# A minibinder on the surface of uS8m

The surface we are looking at belongs to uS8m, a fungal protein of the small mitochondrial ribosomal subunit. It ran from a histidine-bearing helix near the N terminus, across neighboring strands, to a proline-rich loop, and a 74-residue minibinder lay over it.

The target sequence: MSLVNLAHVCSHLNNACKARLGLTSIPNSKLHLKLALALQNDGYLSSVVRGGPTPPPVHPILGNPNPVDEVEGIEPVTQSNVATRRLWLGLKYWQSEPVLGKLSMVSKPTRRVTIDVAGLRRVIRGERDNTVEGIRSPGESLYISTDRGILEARECVEKKLGGLVLCRIR

The starting binder: DDDEDMTEEEFEESMKRRIREQLLKNFPIVYPELAGDPAALARFRRRINRMSQLELMRLEQAFIQRRAEILRQQ

Predicted structure:
């Protein structure tokens, strides 16, 4: 798990949203994929697609009328192309503002932050737990790396899981 | 996870390199009137080599949109 690389991903996504891009890519890794899928599941990303260095067909974003064959432009991961694989992320906007908002790291390579279920219960109520500020609005999210993958704070409480606090969205 | 840590500069440069390669690949498609002009391509290459990451990202988005418009008119 590279928190250094995750911090770069967060900074990159913030910049892509400032530029109002519809589509951007990040390096493919297990950590990046798990986070991207969690973000998509929570409605922050419109798409998560594994692909190569060439942008996938942009039909949903740019209005291409013939989408069927463009799904096949996503190459399967093979031994020969693993190092060139990227995750392509669709960004969302509502009333000209990024839906994703601002990602910020909570754990850093030099300072890992963990939280238990009791701490997460405090945080989702809006209370501070140690160095972790509370969630103050329904639009905020906090992502935790648990034994069962990367989950949002409220789901962690439901499943009674704690773990390493990765990042938050405000 | 078996990924090696990258410095900020390495991460930024990998992103810029990918975009520059895609811009050069799509240059003759986006500017078909310049497709056979090596001086225009050389000027374009020099221009994108000086661009920041944010400028490159915006230019890539514009190229994607322009390419899609050209293909739709076919």
């Amino acid at each position: 798990m590279s928190l250094v690389n995750l911090a770069h991903v967060c900074s990159h996504l913030n910049n892509a949203c400032k530029a109002r891009l519809g589509l951007t890519s990040i390096p493919n890794s297990k950590l990046h994929l798990k986070l991207a899928l969690a973000l998509q599941n929570d409605g922050y990303l419109s798409s998560v697609v594994r692909g190569g260095p060439t942008p996938p067909p942009v039909h949903p974003i740019l209005g291409n009328p013939n989408p069927v064959d463009e799904v096949e432009g996503i190459e399967p991961v093979t031994q020969s192309n693993v190092a060139t694989r990227r995750l392509w992320l669709g960004l969302k906007y509502w009333q000209s503002e990024p839906v994703l908002g601002k990602l910020s790291m909570v754990s850093k390579p030099t300072r890992r932050v963990t939280i238990d279920v009791a701490g997460l219960r405090r945080v989702i109520r809006g209370e501070r737990d140690n160095t972790v500020e509370g969630i103050r609005s329904p639009g905020e999210s906090l992502y935790i790396s648990t034994d069962r993958g990367i989950l949002e704070a409220r789901e962690c409480v439901e499943k009674k899981l704690g773990g390493l606090v990765l990042c938050r969205i405000r | 996870d078996d990924d090696e840590d990258m410095t900020e500069e390495e991460f930024e440069e990998s992103m810029k390199r990918r975009i520059r390669e895609q811009l050069l690949k799509n240059f003759p498609i986006v500017y078909p009137e310049l497709a056979g002009d090596p001086a225009a391509l050389a000027r374009f290459r020099r221009r994108i080599n000086r661009m920041s990451q944010l400028e490159l990202m915006r230019l890539e988005q514009a190229f994607i949109q322009r390419r899609a418009e050209i293909l739709r008119q076919q």

Every structure and every effect on binding here came from computation, and none was measured.

At the outset, the binder's N-terminal loop met the target's S2, V4, N5 and H8. Binder helix 1 ran past target H8, H12 and P27 toward R86, W88 and P53, while helix 3 covered target H12, A19, L21 and P55. Each mutant was made from the best design so far, which we will call the baseline, and compared with it.

## The N-terminal loop and helix 1

The first mutant carried D to H at position 3, T to H at position 7 and F to N at position 11. Its predicted interaction was far weaker than the baseline's, and no reliable bound arrangement emerged. Binder D3 and T7 had only grazed the target, whereas F11 had lain against target H8, V9 and P27. Trading that ring for a small polar amide was the likeliest cost.

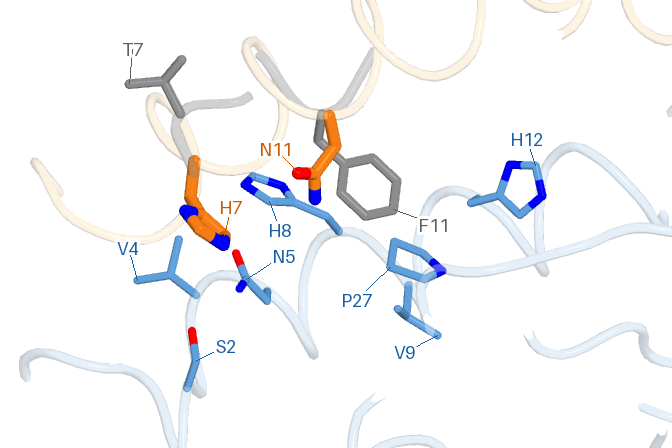
F to N at 11 and T to H at 7, overlaid on the earlier pose near target H8, V9 and P27, with old side chains gray, new ones orange and target residues blue. The close-ups each come from a single predicted structure, whose polar contacts are dashed; the discussion ignores those that don't recur across predictions.

Swapping in D to E at position 3 and D to S at position 5 was predicted to leave a much weaker binder, with no dependable placement. Binder D5 had hydrogen-bonded to target S2 and rested on V4. Serine is shorter and uncharged, so it may have failed to hold that spot.

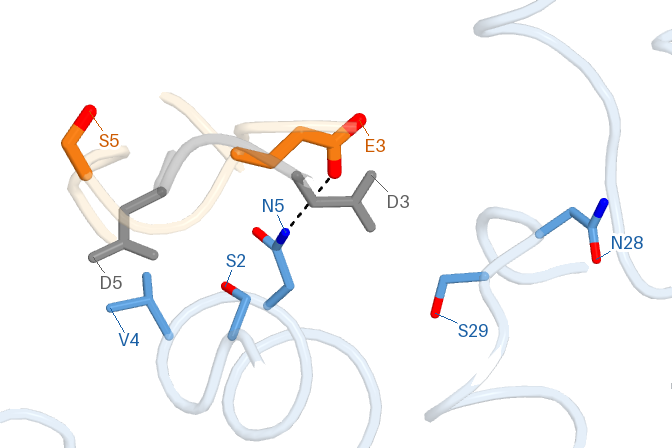
D to E at 3 and D to S at 5, beside target S2, V4 and N5.

Computationally, the mutant with M to L at position 15 and L to D at position 54 bound very unfavorably, leaving its position uncertain. Binder M15 had leaned on target H12, and L54 on A19. Leucine branches where methionine is slender, and aspartate would set a charge against a methyl group, so either could have hurt.

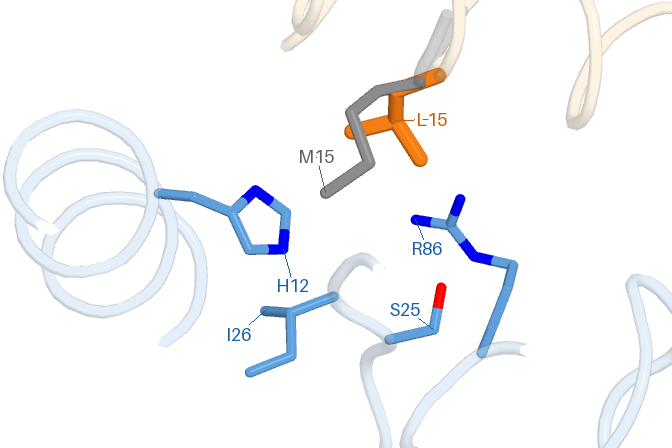
M to L at 15, overlaid on the earlier pose near target H12, S25 and I26.

## Helix 3 and the loop contacts

Relative to the baseline, Q to Y at position 53 with I to L at position 64 seemed to favor complex formation in the prediction. Binder Y53 kept glutamine's hydrogen bond to target H12 and added packing against it, as a ring with a hydroxyl can. L64 sat on target P55, as isoleucine had, while binder M57 slipped off target H12 and A16. Tyrosine's double role was a plausible source of the gain, and both mutations entered the baseline.

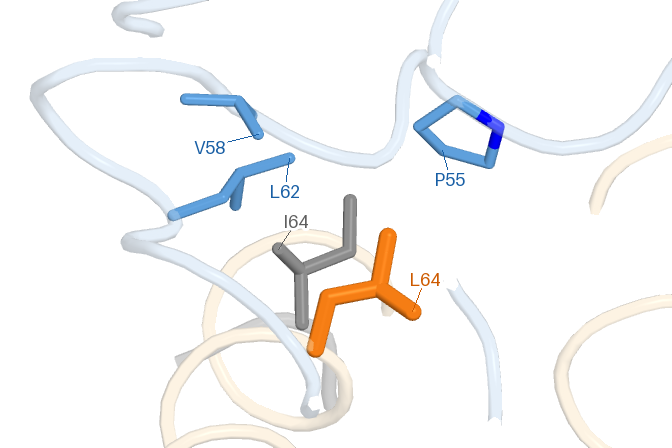
I to L at 64, beside target P55, V58 and L62.

With Q to F at position 65 and R to G at position 67, the modelled interaction lost a great deal of strength, and the complex was poorly defined. Binder Q65 had hydrogen-bonded to the backbone of target I61, which phenylalanine's side chain cannot do. R67 had no lasting contact, but glycine there may have loosened the helix.

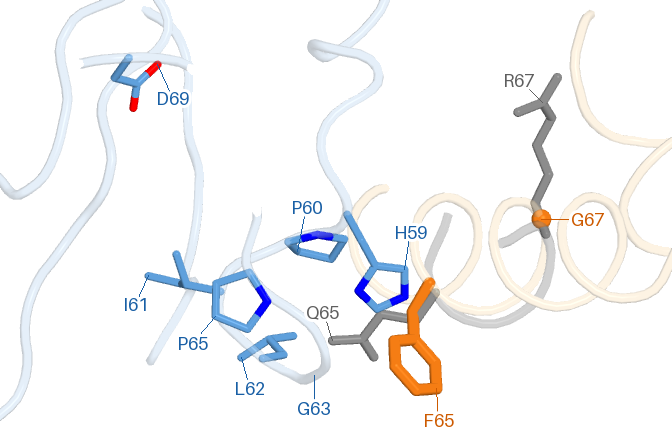
Q to F at 65 and R to G at 67, near target P60, I61 and L62.

Introducing E to I at position 4, M to D at position 6 and Y to L at position 53 gave a far weaker predicted binder that never settled convincingly. Binder E4 and M6 had bonded through the backbone to target N5, and M6 also to H8, so new side chains could have disturbed the loop's shape. Leucine at 53 also removed the hydroxyl and ring that had engaged target H12.

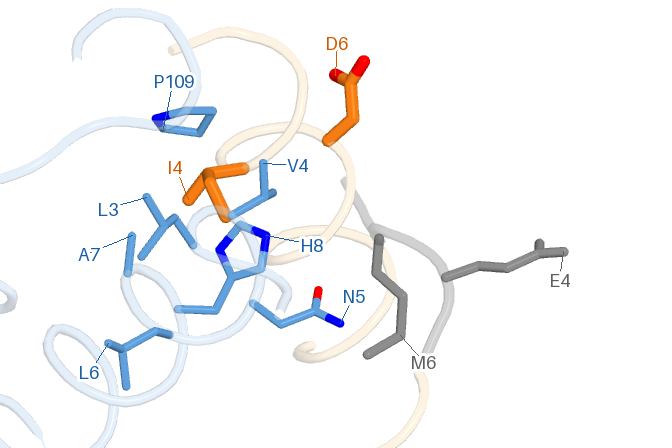
E to I at 4 and M to D at 6, overlaid on the earlier pose near target V4, N5 and H8.

The mutant bearing D to I at position 2 and L to E at position 64 was computed to bind much less favorably, with no trustworthy docking. Binder D2 had lacked a regular partner, but L64 had covered target P55. A carboxylate is a poor match for proline's hydrocarbon ring, making position 64 the stronger suspect.

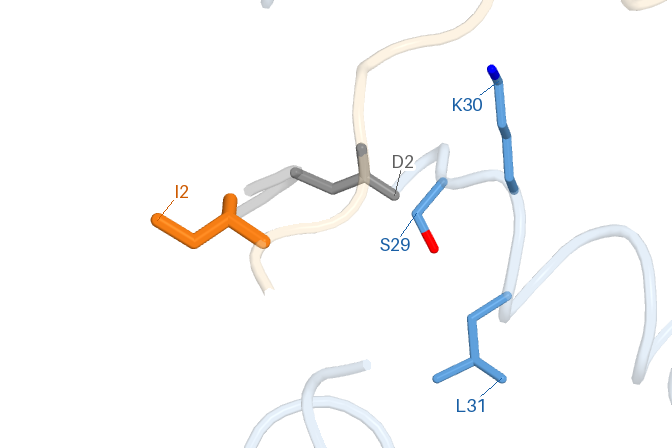
D to I at 2, near target S29, K30 and L31.

## Helix 1, from the histidines to the prolines

Next came D to V at position 5, F to N at position 11 and R to K at position 67, which seemed to strongly disfavor the modelled complex and left its geometry unresolved. Valine could not supply binder D5's hydrogen bond to target S2, and asparagine again removed the ring from target H8, V9 and P27. Either loss might have sufficed.

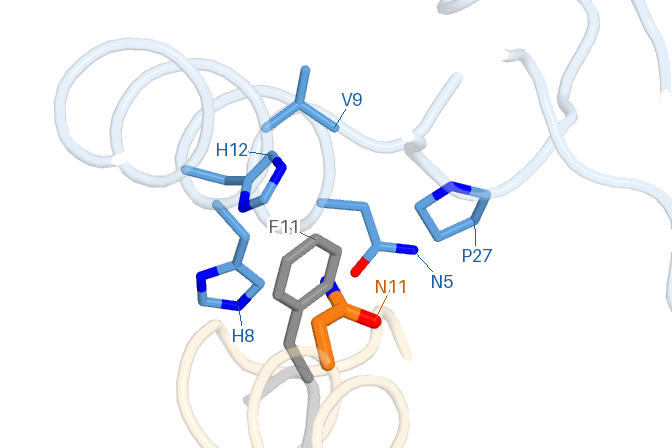
F to N at 11, overlaid on the earlier pose near target H8, V9 and P27.

The predicted interaction weakened sharply with Q to R at position 22 and L to R at position 64, and no clear binding mode remained. Binder Q22 had touched target P53 and hydrogen-bonded to T54, while L64 had rested on P55. Two long, positive side chains probably suited this proline-rich stretch badly.

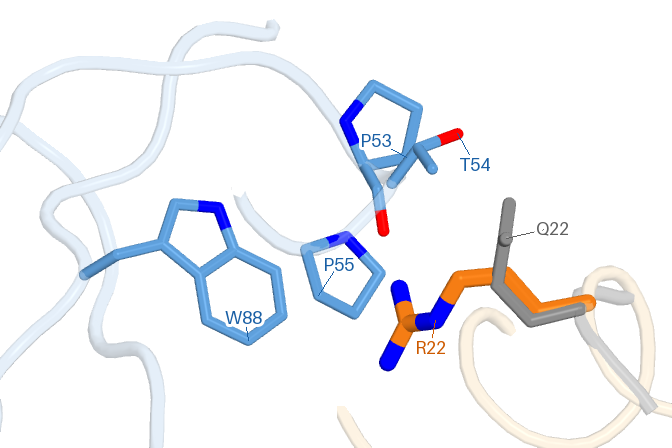
Q to R at 22, overlaid on the earlier pose near target P53, T54, P55 and W88.

Putting in M to L at position 15 and R to E at position 67 left a binder expected to be far weaker, again without a credible placement. Binder R67 had no persistent target contact to lose. Leucine had now appeared in two such mutants, suggesting that methionine fitted target H12 better, although the charge reversal could also have mattered.

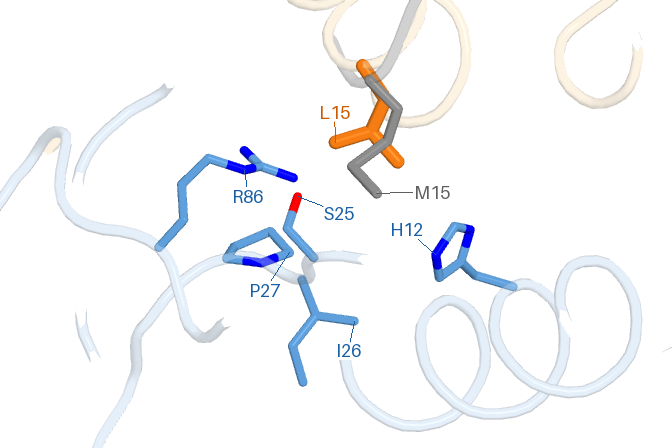
M to L at 15, overlaid on the earlier pose near target H12, I26 and P27.

Computationally, the mutant with R to Q at position 18, K to L at position 25 and Q to N at position 61 bound favorably compared with the baseline. Binder R18 had packed on target P53, R86 and W88 and bonded to P53's backbone, but it had held its positive charge close to R86. Neutral Q18 packed on R86 and hydrogen-bonded to it, presumably relieving repulsion. The shorter N61 kept its contacts with target L21 and the G22 backbone and added a bond to the L23 backbone. L25 found no regular partner.

Elsewhere, binder M15 reached target P27, and E60 and L64 reached W88, while Q22 lost its bond to target T54, and L54 and R58 drew away from A19. All three mutations were carried forward, their separate contributions unknown.

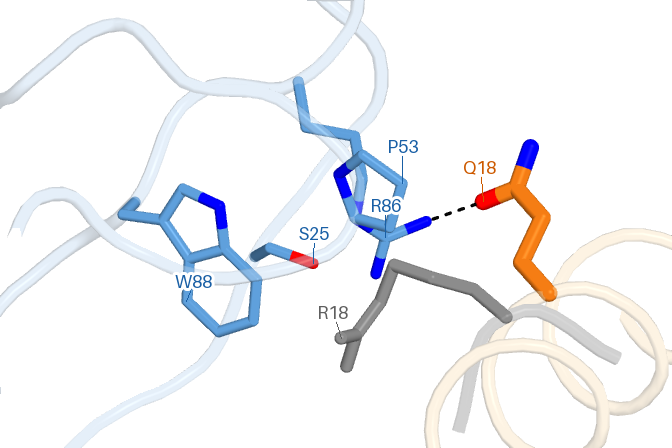
R to Q at 18, among target S25, P53, R86 and W88.

## Around H12 and the edges of the site

Against this baseline, E to R at position 4 with F to Y at position 11 seemed to greatly disfavor complex formation in the model. Binder R4 preserved the backbone bond to target N5. Y11 stayed on target H8 and P27 but lost V9, and the packing of binder E8 on target H8 and Y53 on H12 also disappeared. The added hydroxyl may have displaced the ring, though the new positive charge could have contributed.

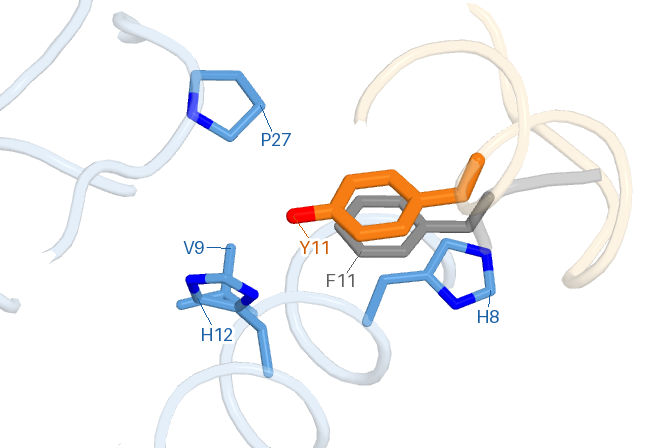
F to Y at 11, among target H8, V9, H12 and P27.

The mutant with L to Q at position 54 and R to K at position 67 lost much of its predicted binding strength. Both positions only brushed the target before and after, 54 near target A19 and 67 near T54. Yet the binder shifted, and its M15 came off target H12. The local contacts did not explain why.

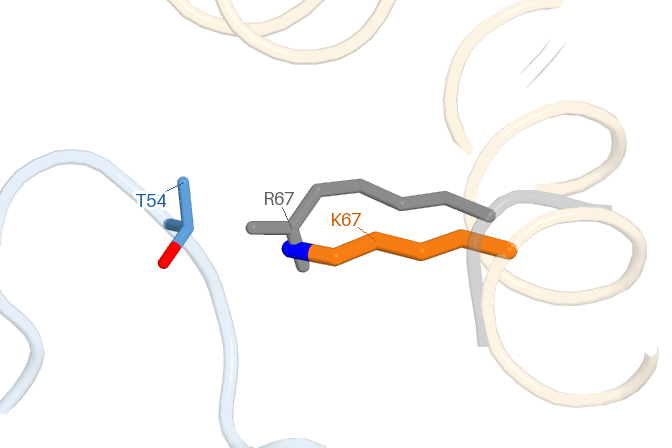
R to K at 67, beside target T54.

Swapping in E to D at position 4 and Q to G at position 22 produced a stronger predicted binder. Binder D4 retained the backbone bond to target N5, while G22 barely reached target P53 and T54, where glutamine had packed. No new contact accounted for the gain, though less bulk may have eased the fit against the loop. Both mutations joined the baseline.

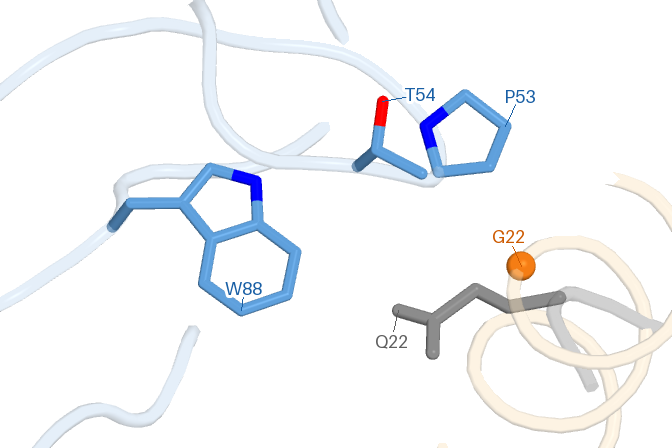
Q to G at 22, near target P53, T54 and W88.

In the calculations, the binder with M to F at position 15 and N to Q at position 61 bound far less favorably. Binder F15 added target S25 and I26 to methionine's contacts with H12 and P27, while Q61 lost the bond to the target's L23 backbone. Broader contact was evidently not enough: the rigid ring may have crowded the site, or the lost bond may have mattered more.

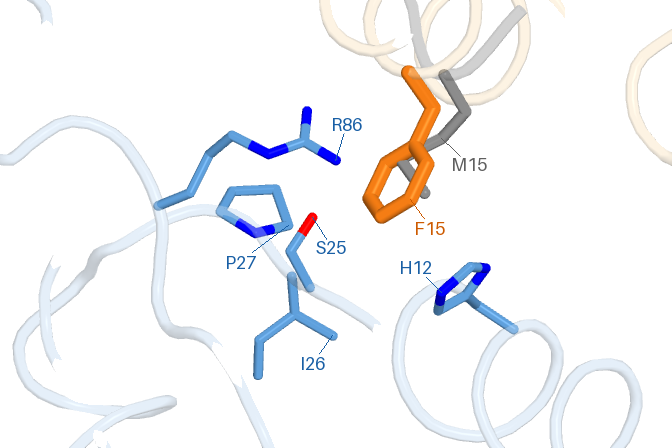
M to F at 15, among target H12, S25, I26 and P27.

E to Q at position 10 with Y to R at position 31 seemed to leave predicted complex formation about unchanged. Neither binder position engaged the target consistently before or after, which probably explained the tolerance. The baseline stayed as it was.

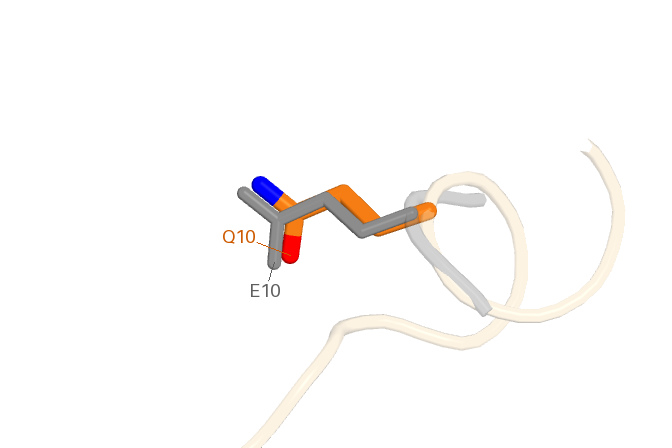
E to Q at 10, with no target residue close enough to draw.

With D to N at position 5 and E to I at position 21, the computed interaction fell far below the baseline's, and the binder's location became uncertain. Asparagine kept the size of binder D5, which had bonded to target S2, but removed its charge. Isoleucine also replaced E21, which had lain on target P53, so the cause remained ambiguous.

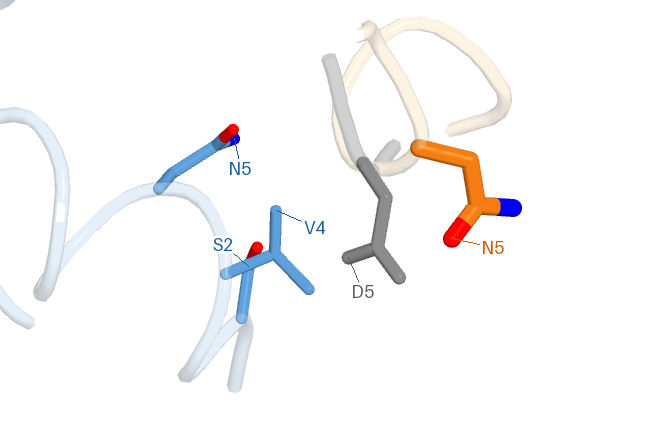
D to N at 5, overlaid on the earlier pose near target S2, V4 and N5.

The best design overall was therefore the baseline that took on D4 and G22, alongside Q18, L25, Y53, N61 and L64. It was predicted to bind far better than the starting design, with a confidently modelled interface.

Its sequence: DDDDDMTEEEFEESMKRQIREGLLLNFPIVYPELAGDPAALARFRRRINRMSYLELMRLENAFLQRRAEILRQQ

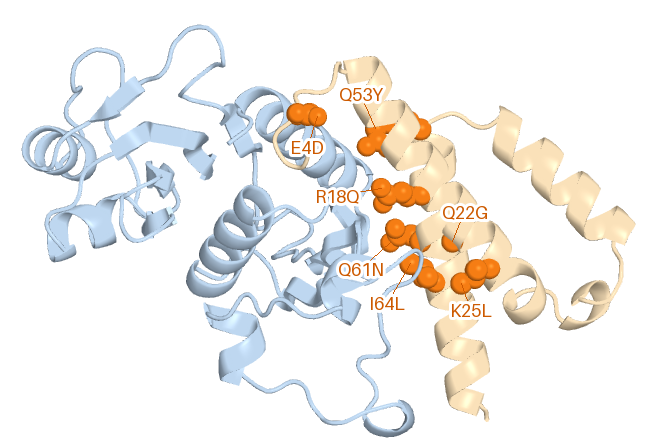
The whole final complex, with the target pale blue, the binder pale orange and side chains that differ from the start as orange spheres.

## What this surface asks of a binder

Mutations always came in groups, so each preference is an inference. Along the target's first helix, the predictions favored a binder with aspartate at 5 beside target S2, backbone bonds from positions 4 and 6 to target N5, and phenylalanine at 11 over target H8, V9 and P27. Around target H12, they favored flexible methionine at 15 and tyrosine at 53, supported by M57.

Across the strands, they favored a neutral amide at 18 facing target R86 and a short amide at 61 reaching the backbone of target G22 and L23. Near the prolines, they favored leucine at 64 on target P55 and W88, and accommodated glycine at 22.

The predictions argued against replacing binder D5, adding polarity at 11, putting a branched or aromatic side chain at 15, or placing charge at 64 or arginine at 18 or 22. Even the lightly engaged L54 and R67 deserved caution, since every mutant that altered either was predicted to bind far more weakly.